User: The site on this archaeal metal-binding protein is a helix face and a neighbouring loop, where small hydrophobic side chains lie among histidines and charged residues. How can a nanobody cover the greasy parts while accommodating the polar ones?

Target sequence: MHKEELIHLHTLMVQLKKYFEEERNGRFSKYDSLQISPVHIHRSKAEHKHAIFVLGTELAKTIARDDSPGIGRTSTRMEELADQNMPSSPSPKLEA

Starting nanobody: EVQLLESGGGEVQPGGSLRLSCAASGFTADLTFLSWYRQAPGKQREWVSTILEGVGTGYAESVKGRFTISRDNAKNTLYLQMSSLRAEDTAVYYCARLDIYLDSGGRVRYLDVWGQGTLVTVKP

Folding the sequences together gives this model.
Amino acid sequence: MHKEELIHLHTLMVQLKKYFEEERNGRFSKYDSLQISPVHIHRSKAEHKHAIFVLGTELAKTIARDDSPGIGRTSTRMEELADQNMPSSPSPKLEA
Amino acid sequence: EVQLLESGGGEVQPGGSLRLSCAASGFTADLTFLSWYRQAPGKQREWVSTILEGVGTGYAESVKGRFTISRDNAKNTLYLQMSSLRAEDTAVYYCARLDIYLDSGGRVRYLDVWGQGTLVTVKP
């Protein structure tokens, strides 16, 4: 997936986040703690991808409060994908 | 044809202020990211700031609290207000526009446009 496609998806999900914050009492504390948003276009593809899956998990949990069972499975799957796609940085131990 | 035209660069003393402007043609994309980048002599171009309407703004750590990005939709103009300028802010500043839209076939398309740059020199 190209970085611009990830940024587009990240943007659309933030617009959904804002809707749920305003209309459905949604809370997105894990996503907010990442301190990343779509305007950080210089951040890596991996960082945007991780943020997308974290936000997707919290969106699905918020939607599932409206008794939508299929969304519960989606939230679990998004959480797994977020964990699998954790951003990484060079380690001093690896340079040896 | 989308074109970007920067202005407002010049020489300034440390601690001084400048406002950069970027005239852009009209906005027809689903998303338009408006950004400032800069390139100091002998260095790679670096991201400075981006604004996206409906989402907000972002800043590089080196400029947070000193620079403010804004846009005027009526004038199709992007601004960078620079304050508390330092020697390390000396660079050519570029306006950049990234449009993202869906084409008639439903595929995501991009248009990435850059201005020619305006020089900012902060005297030692």
């Amino acid at each position: 997936m190209h970085k611009e496609e990830l940024i587009h998806l990240h943007t659309l999900m933030v617009q959904l986040k804002k809707y749920f914050e305003e209309e459905r009492n949604g809370r997105f504390s894990k996503y907010d703690s990442l301190q990343i948003s779509p305007v950080h276009i210089h951040r890596s593809k991996a960082e945007h991808k991780h943020a997308i899956f974290v936000l997707g998990t919290e969106l699905a949990k918020t939607i599932a409060r409206d008794d939508s069972p299929g969304i519960g499975r989606t939230s679990t799957r998004m959480e797994e994908l977020a964990d699998q796609n954790m951003p990484s940085s060079p380690s001093p131990k690896l340079e040896a | 044809e989308v074109q970007l035209l920067e202005s407002g660069g010049g020489e300034v003393q440390p601690g001084g202020s400048l406002r950069l402007s970027c005239a852009a043609s009209g906005f027809t994309a689903d998303l338009t990211f408006l950004s400032w980048y800069r390139q100091a002599p002998g260095k790679q171009r670096e991201w400075v700031s981006t604004i996206l309407e409906g989402v907000g703004t972002g800043y590089a750590e080196s400029v947070k609290g000193r620079f403010t990005i804004s846009r005027d939709n009526a004038k199709n103009t992007l601004y960078l207000q620079m304050s508390s300028l330092r020697a390390e802010d000396t660079a050519v500043y570029y306006c950049a526009r990234l449009d993202i839209y869906l084409d008639s076939g439903g595929r995501v398309r991009y248009l990435d446009v850059w201005g020619q740059g305006t020089l900012v020199t902060v005297k030692p």

Model: Every structure and binding outcome here comes from computation, not measurement. Numbering runs sequentially along each chain, without an antibody scheme.

Along the target helix, binder L31 rests on H8 and T11, L52 on T11, I100 on H8 and Y110 on E4. At the target loop, binder W47 meets H40 and H42, and T50 meets V39. Binder F33 spans target I7, P38 and I41, while V55 touches target P38 and makes a backbone hydrogen bond to K18.

User: Call the best design so far the reference. What do binder substitutions L31K and V55Y do in the first round?

Model: They are expected to hurt. The variant cannot be placed reliably, so its contacts are unknown. A charge in CDR1 beside target H8 or a bulky ring in CDR2 near target P38 could be responsible.

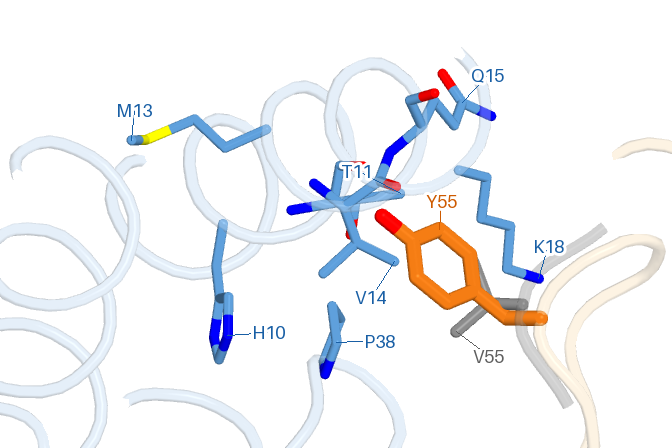
V55Y overlaid on the earlier pose, with the old side chain gray, the new one orange and target residues including V14, K18 and P38 blue. These views use one predicted model apiece and draw its polar contacts as dashes; the discussion ignores those that don't recur across predictions.

User: What about G58T with V108L?

Model: The predicted effect is negative. In the reference, G58 in CDR2 grazes target V39 and H40, and V108 in CDR3 grazes target H8. With no dependable pose for the variant, the cause stays open.

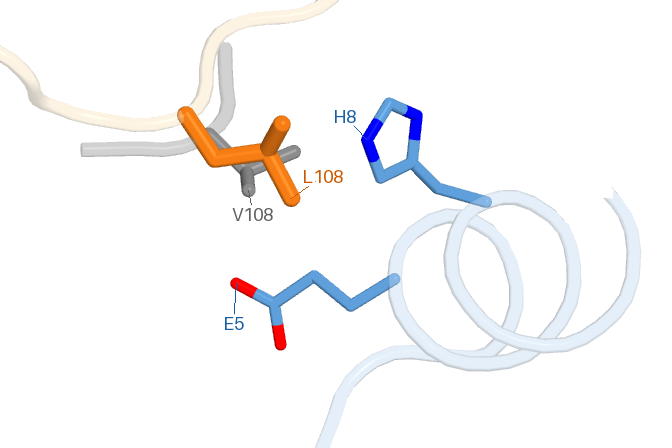
V108L beside target E5 and H8.

User: And V55I with Y110H?

Model: Predicted binding is about unchanged. I55 lies against target T11, V14, P38 and V39, without valine's backbone bond to K18. In CDR3, H110 trades target E4 for H2 and a hydrogen bond to E5. Binder L52 gains the target loop while L31 loses the helix, so gains and losses may cancel.

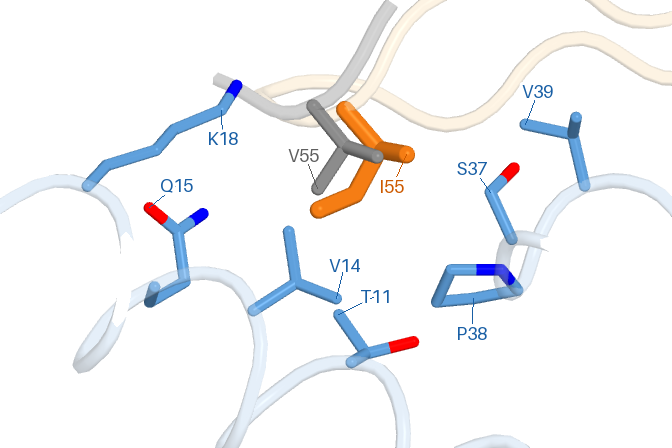
V55I among target T11, V14, P38 and V39.

User: How does L31S with G58Q fare?

Model: It is predicted to bind much more weakly, and no trustworthy pose emerges. Serine may be too small to replace leucine against target H8 and T11, but the glutamine introduced near the target loop could also contribute.

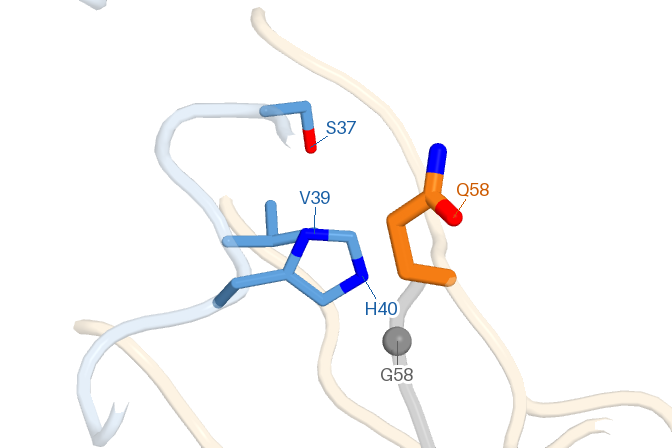
G58Q near target S37, V39 and H40.

User: What does V108L do alone?

Model: The modelled interaction holds about steady. Leucine settles against target E5 and H8, where valine only brushes H8, without evident benefit. This suggests that the earlier setback involves G58T, alone or in combination.

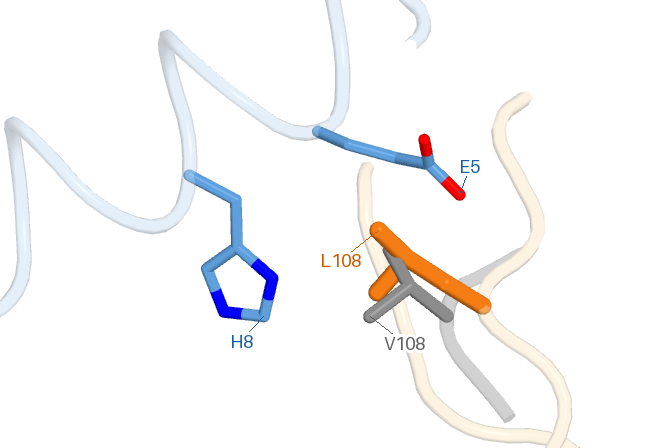
V108L with target E5 and H8.

User: Suppose L31I accompanies V108L?

Model: The predicted effect is neutral. Isoleucine, similar to leucine in size and greasiness, keeps target H8 and T11, while L108 touches target E5. The starting design remains the reference.

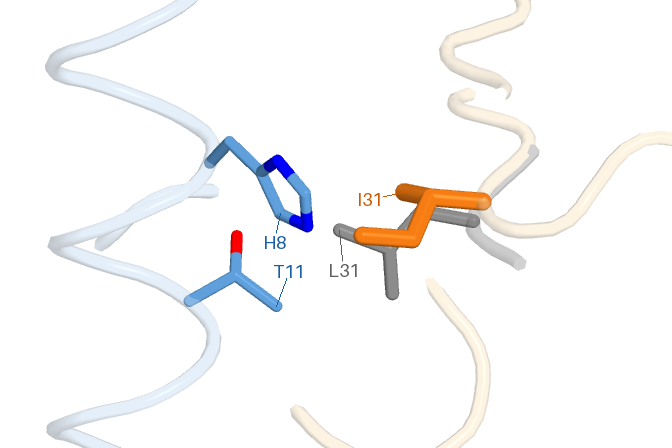
L31I beside target H8 and T11.

User: What happens with L31Y and T50G?

Model: The modelled interaction gets stronger, and both substitutions enter the reference. Y31 still covers target H8 and T11 and adds a hydrogen bond to Q15. In CDR2, losing the threonine side chain leaves G50 hardly touching target V39. A ring with a polar tip plausibly suits this partly polar helix, though the round cannot divide the credit.

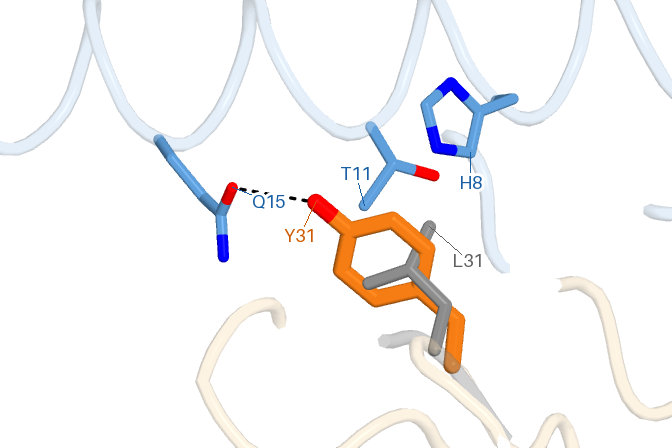
L31Y with target H8, T11 and Q15.

User: And L98Y on that background?

Model: It is expected to help, and it is carried forward. This CDR3 leucine touches target I41, whereas tyrosine reaches both I7 and I41. The larger ring probably bridges the hydrophobic surfaces of helix and loop. The gain comes even though binder V55 loses its backbone bond to target K18 and I100 loses target E4.

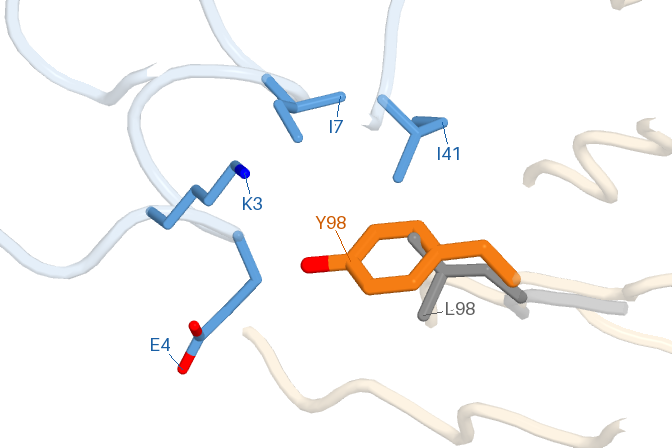
L98Y near target I7 and I41.

User: What about G56A with R107Q?

Model: Predicted binding stays level, so neither is kept. A56 in CDR2 skims target S37 as well as V39, and position 107 in CDR3 has no lasting contact either way. Binder V55 loses target P38 at no apparent net cost.

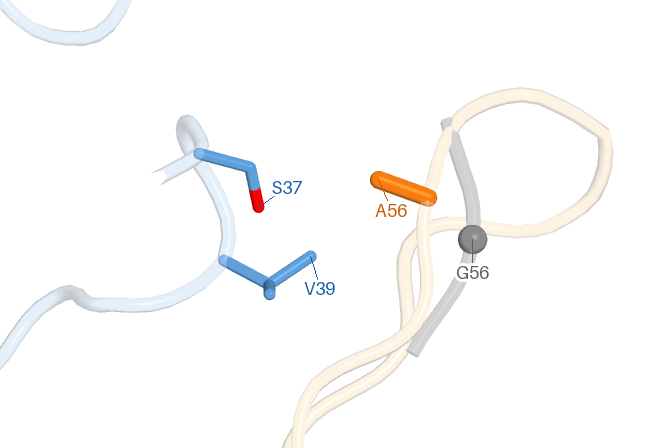
G56A beside target S37 and V39.

User: How do V55I and Y110H behave in the current reference?

Model: Here the predicted effect is positive, and both are adopted. I55 keeps target V14 and P38 and adds T11, while H110 sits against target E4 as tyrosine does. Isoleucine's extra carbon may fill space between helix and loop, though its contribution is not isolated. The same pair is neutral in the starting design, so the background matters.

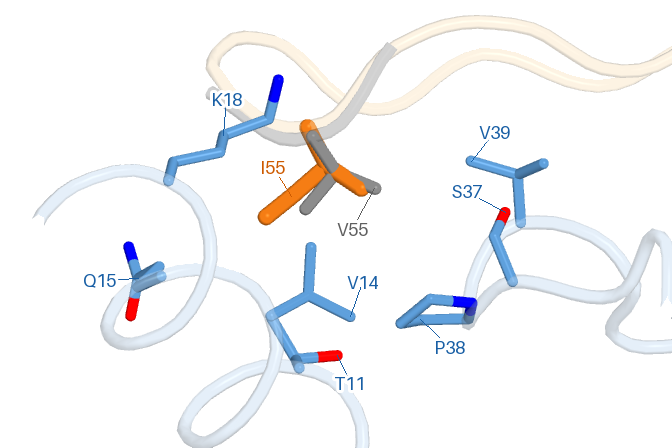
V55I with target T11, V14 and P38.

User: What comes of I55P with I100Y?

Model: The modelled interaction gets far weaker, and the variant's placement is uncertain. In the reference, I55 covers target T11, V14 and P38, and I100 in CDR3 covers target I7 and H8. Proline could distort CDR2, or tyrosine could crowd the helix.

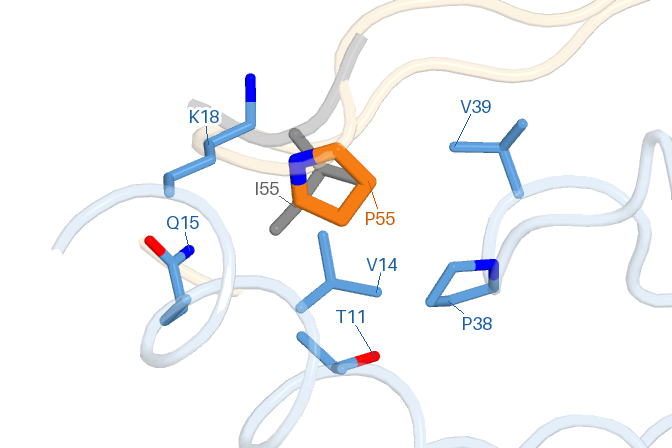
I55P near target T11, V14 and P38.

User: And G58W with L102Y?

Model: Little change in binding is expected, and the reference stands. W58 spreads over target S37, V39 and H40, and Y102 in CDR3 turns a glancing contact with target H8 into packing and a hydrogen bond. Binder G54 gains a backbone bond to target K18, but I55 loses its packing, perhaps offsetting these additions.

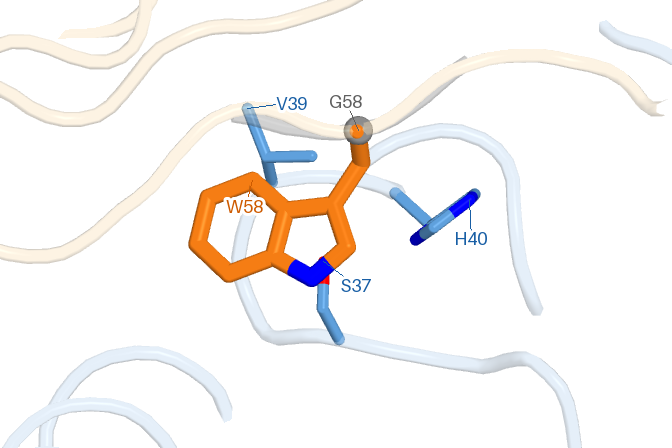
G58W by target S37, V39 and H40, with the old binder overlaid on the new pose.

User: What do I55V and H110D do?

Model: They are expected to hurt badly. D110 puts a negative charge close to target E4, and V55 exchanges target T11 for V39. Binder Y31 loses its helix contacts, although Y98 and I100 pick up target E4. Charge repulsion is a likely contributor, but it is not tested separately.

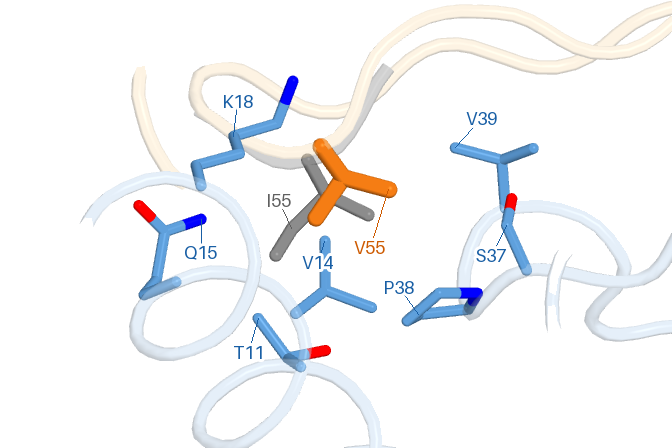
I55V near target V14, P38 and V39, with the old binder overlaid on the new pose.

User: What if Y31L and Y98L restore both leucines?

Model: That variant is predicted to bind far more weakly. The pose shifts, and neither leucine holds a steady contact, whereas Y31 engages target H8, T11 and Q15, and Y98 target I7 and I41. Binder F33, I100 and V108 also lose contacts, suggesting that the tyrosines together help seat the nanobody.

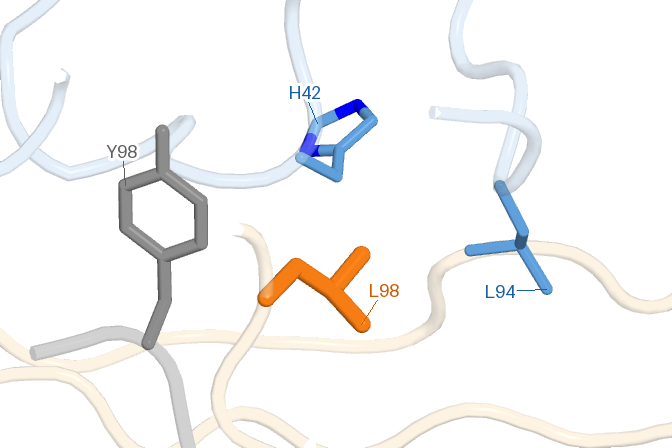
Y98L with target H42 and L94, the old binder overlaid on the new pose.

User: How about Y31F with T57D?

Model: The predicted effect is negligible, so neither is retained. F31 lacks the hydrogen bond but lies against target H8, T11, L12 and Q15, hinting that the hydroxyl is dispensable. Position 57 in CDR2 stays at the fringe of target V39.

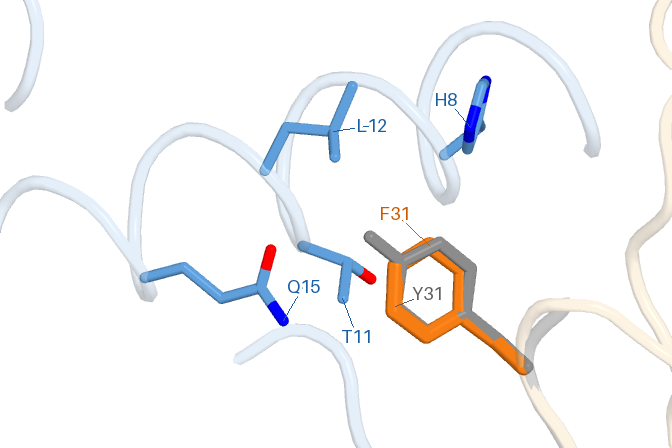
Y31F by target H8, T11, L12 and Q15, with the old binder overlaid on the new pose.

User: And I55F with R109T?

Model: The modelled interaction gets weaker. F55 keeps target T11 and V14 but swaps P38 for Q15, while position 109 in CDR3 only brushes target E4 in either form. Losing the link from helix to loop may be the cost, even though binder Y31 gains target L12.

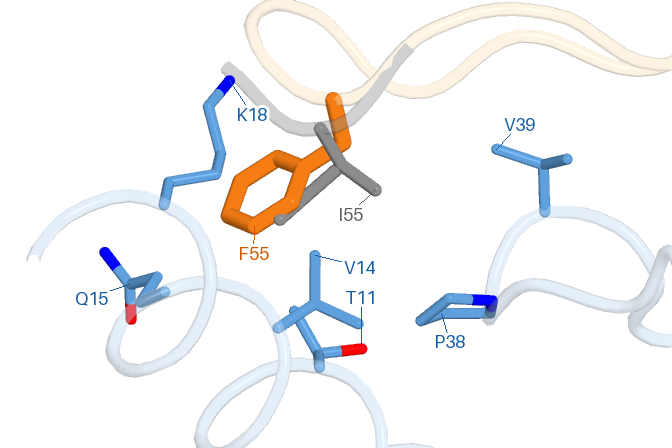
I55F among target T11, V14, Q15 and P38.

User: What does I55W with V108R give?

Model: The predicted effect is strongly negative, with no reliable pose to inspect. Tryptophan may be too large for isoleucine's place between target V14 and P38. Arginine replaces a valine that now nestles against target E4, E5 and H8, and any attraction to those glutamates fails to rescue the pair.

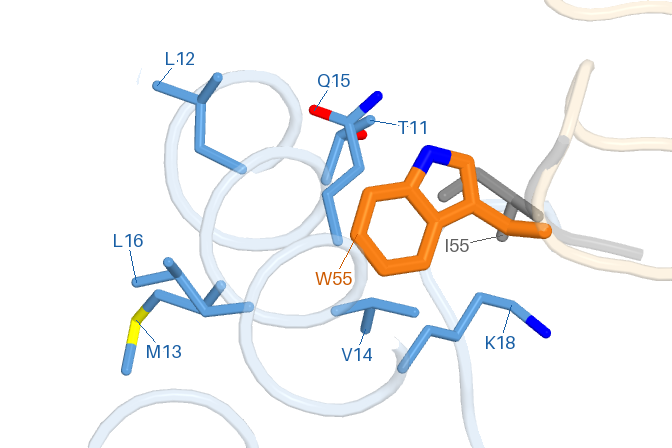
I55W overlaid on the earlier pose, near target T11, V14, Q15 and K18.

User: What about Y31S with F33H?

Model: They are expected to hurt greatly. S31 keeps none of tyrosine's contacts. H33 in CDR1 retains target I7 and I41 and hydrogen-bonds to the P38 backbone, but gives up packing against P38 and V39. Binder I100 and V108 also lose contacts. The new bond apparently cannot make up for the lost packing.

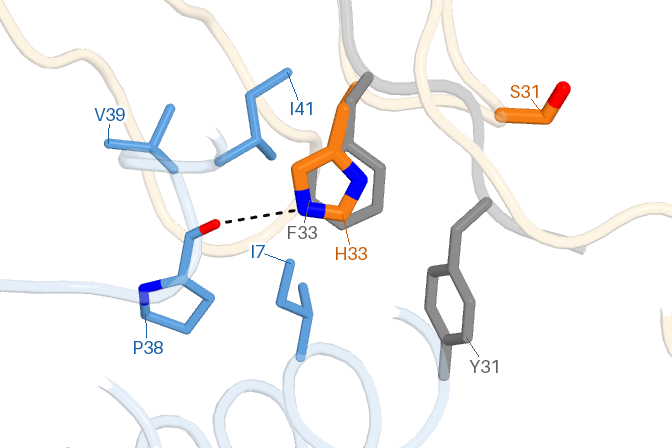
F33H and Y31S with target I7, P38, V39 and I41, the old binder overlaid on the new pose.

User: And Y31W alone?

Model: Predicted binding is much the same, so tyrosine stays. Tryptophan rests on target T11 and Q15, without the H8 contact or the hydrogen bond. This exposed stretch of helix seems to accept different aromatic rings.

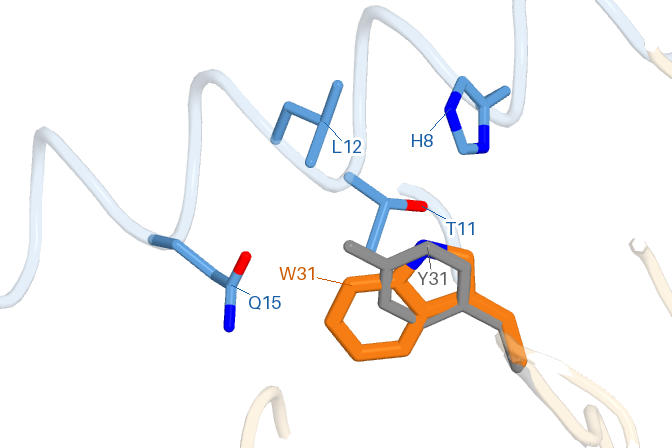
Y31W near target H8, T11 and Q15, with the old binder overlaid on the new pose.

User: Which design comes out best overall?

Model: The one carrying L31Y, T50G, V55I, L98Y and Y110H. It is predicted to bind far more tightly than the start, with moderate confidence in its modelled interface.

Final sequence: EVQLLESGGGEVQPGGSLRLSCAASGFTADYTFLSWYRQAPGKQREWVSGILEGIGTGYAESVKGRFTISRDNAKNTLYLQMSSLRAEDTAVYYCARYDIYLDSGGRVRHLDVWGQGTLVTVKP

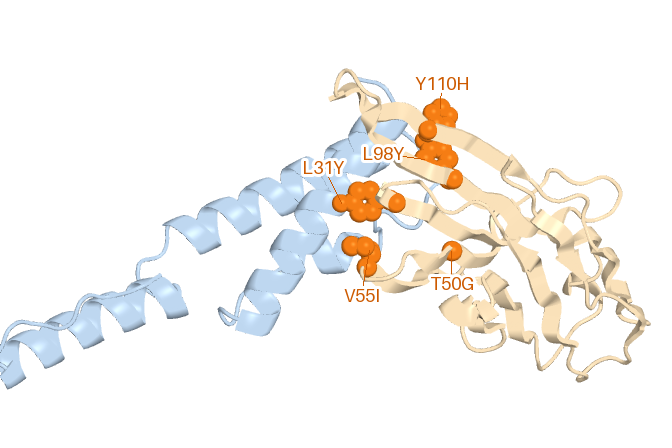
The whole final complex, with the target pale blue, the binder pale orange and side chains that differ from the start as orange spheres.

User: So what does this target want from a binder?

Model: The predictions favor side chains that span helix and loop. Binder aromatics F33 and Y98 share target I7 and I41, and a compact, branched I55 links target T11 and V14 to P38. They also favor an aromatic at binder position 31 over target T11 and Q15, where a hydrogen bond appears optional.

Around that core, binder I100 covers target I7 and H8, V108 meets target E4, E5 and H8, and H110 lies against target E4. Framework W47 covers target H40 and H42, though no round tests it.

The predictions argue against an acid at binder position 110, serine or lysine at 31, and proline or large rings at 55, with the caution that each warning comes from paired substitutions. Added contacts at binder positions 58 and 102 bring no predicted gain when I55 loses its hold, so preserving the core comes first.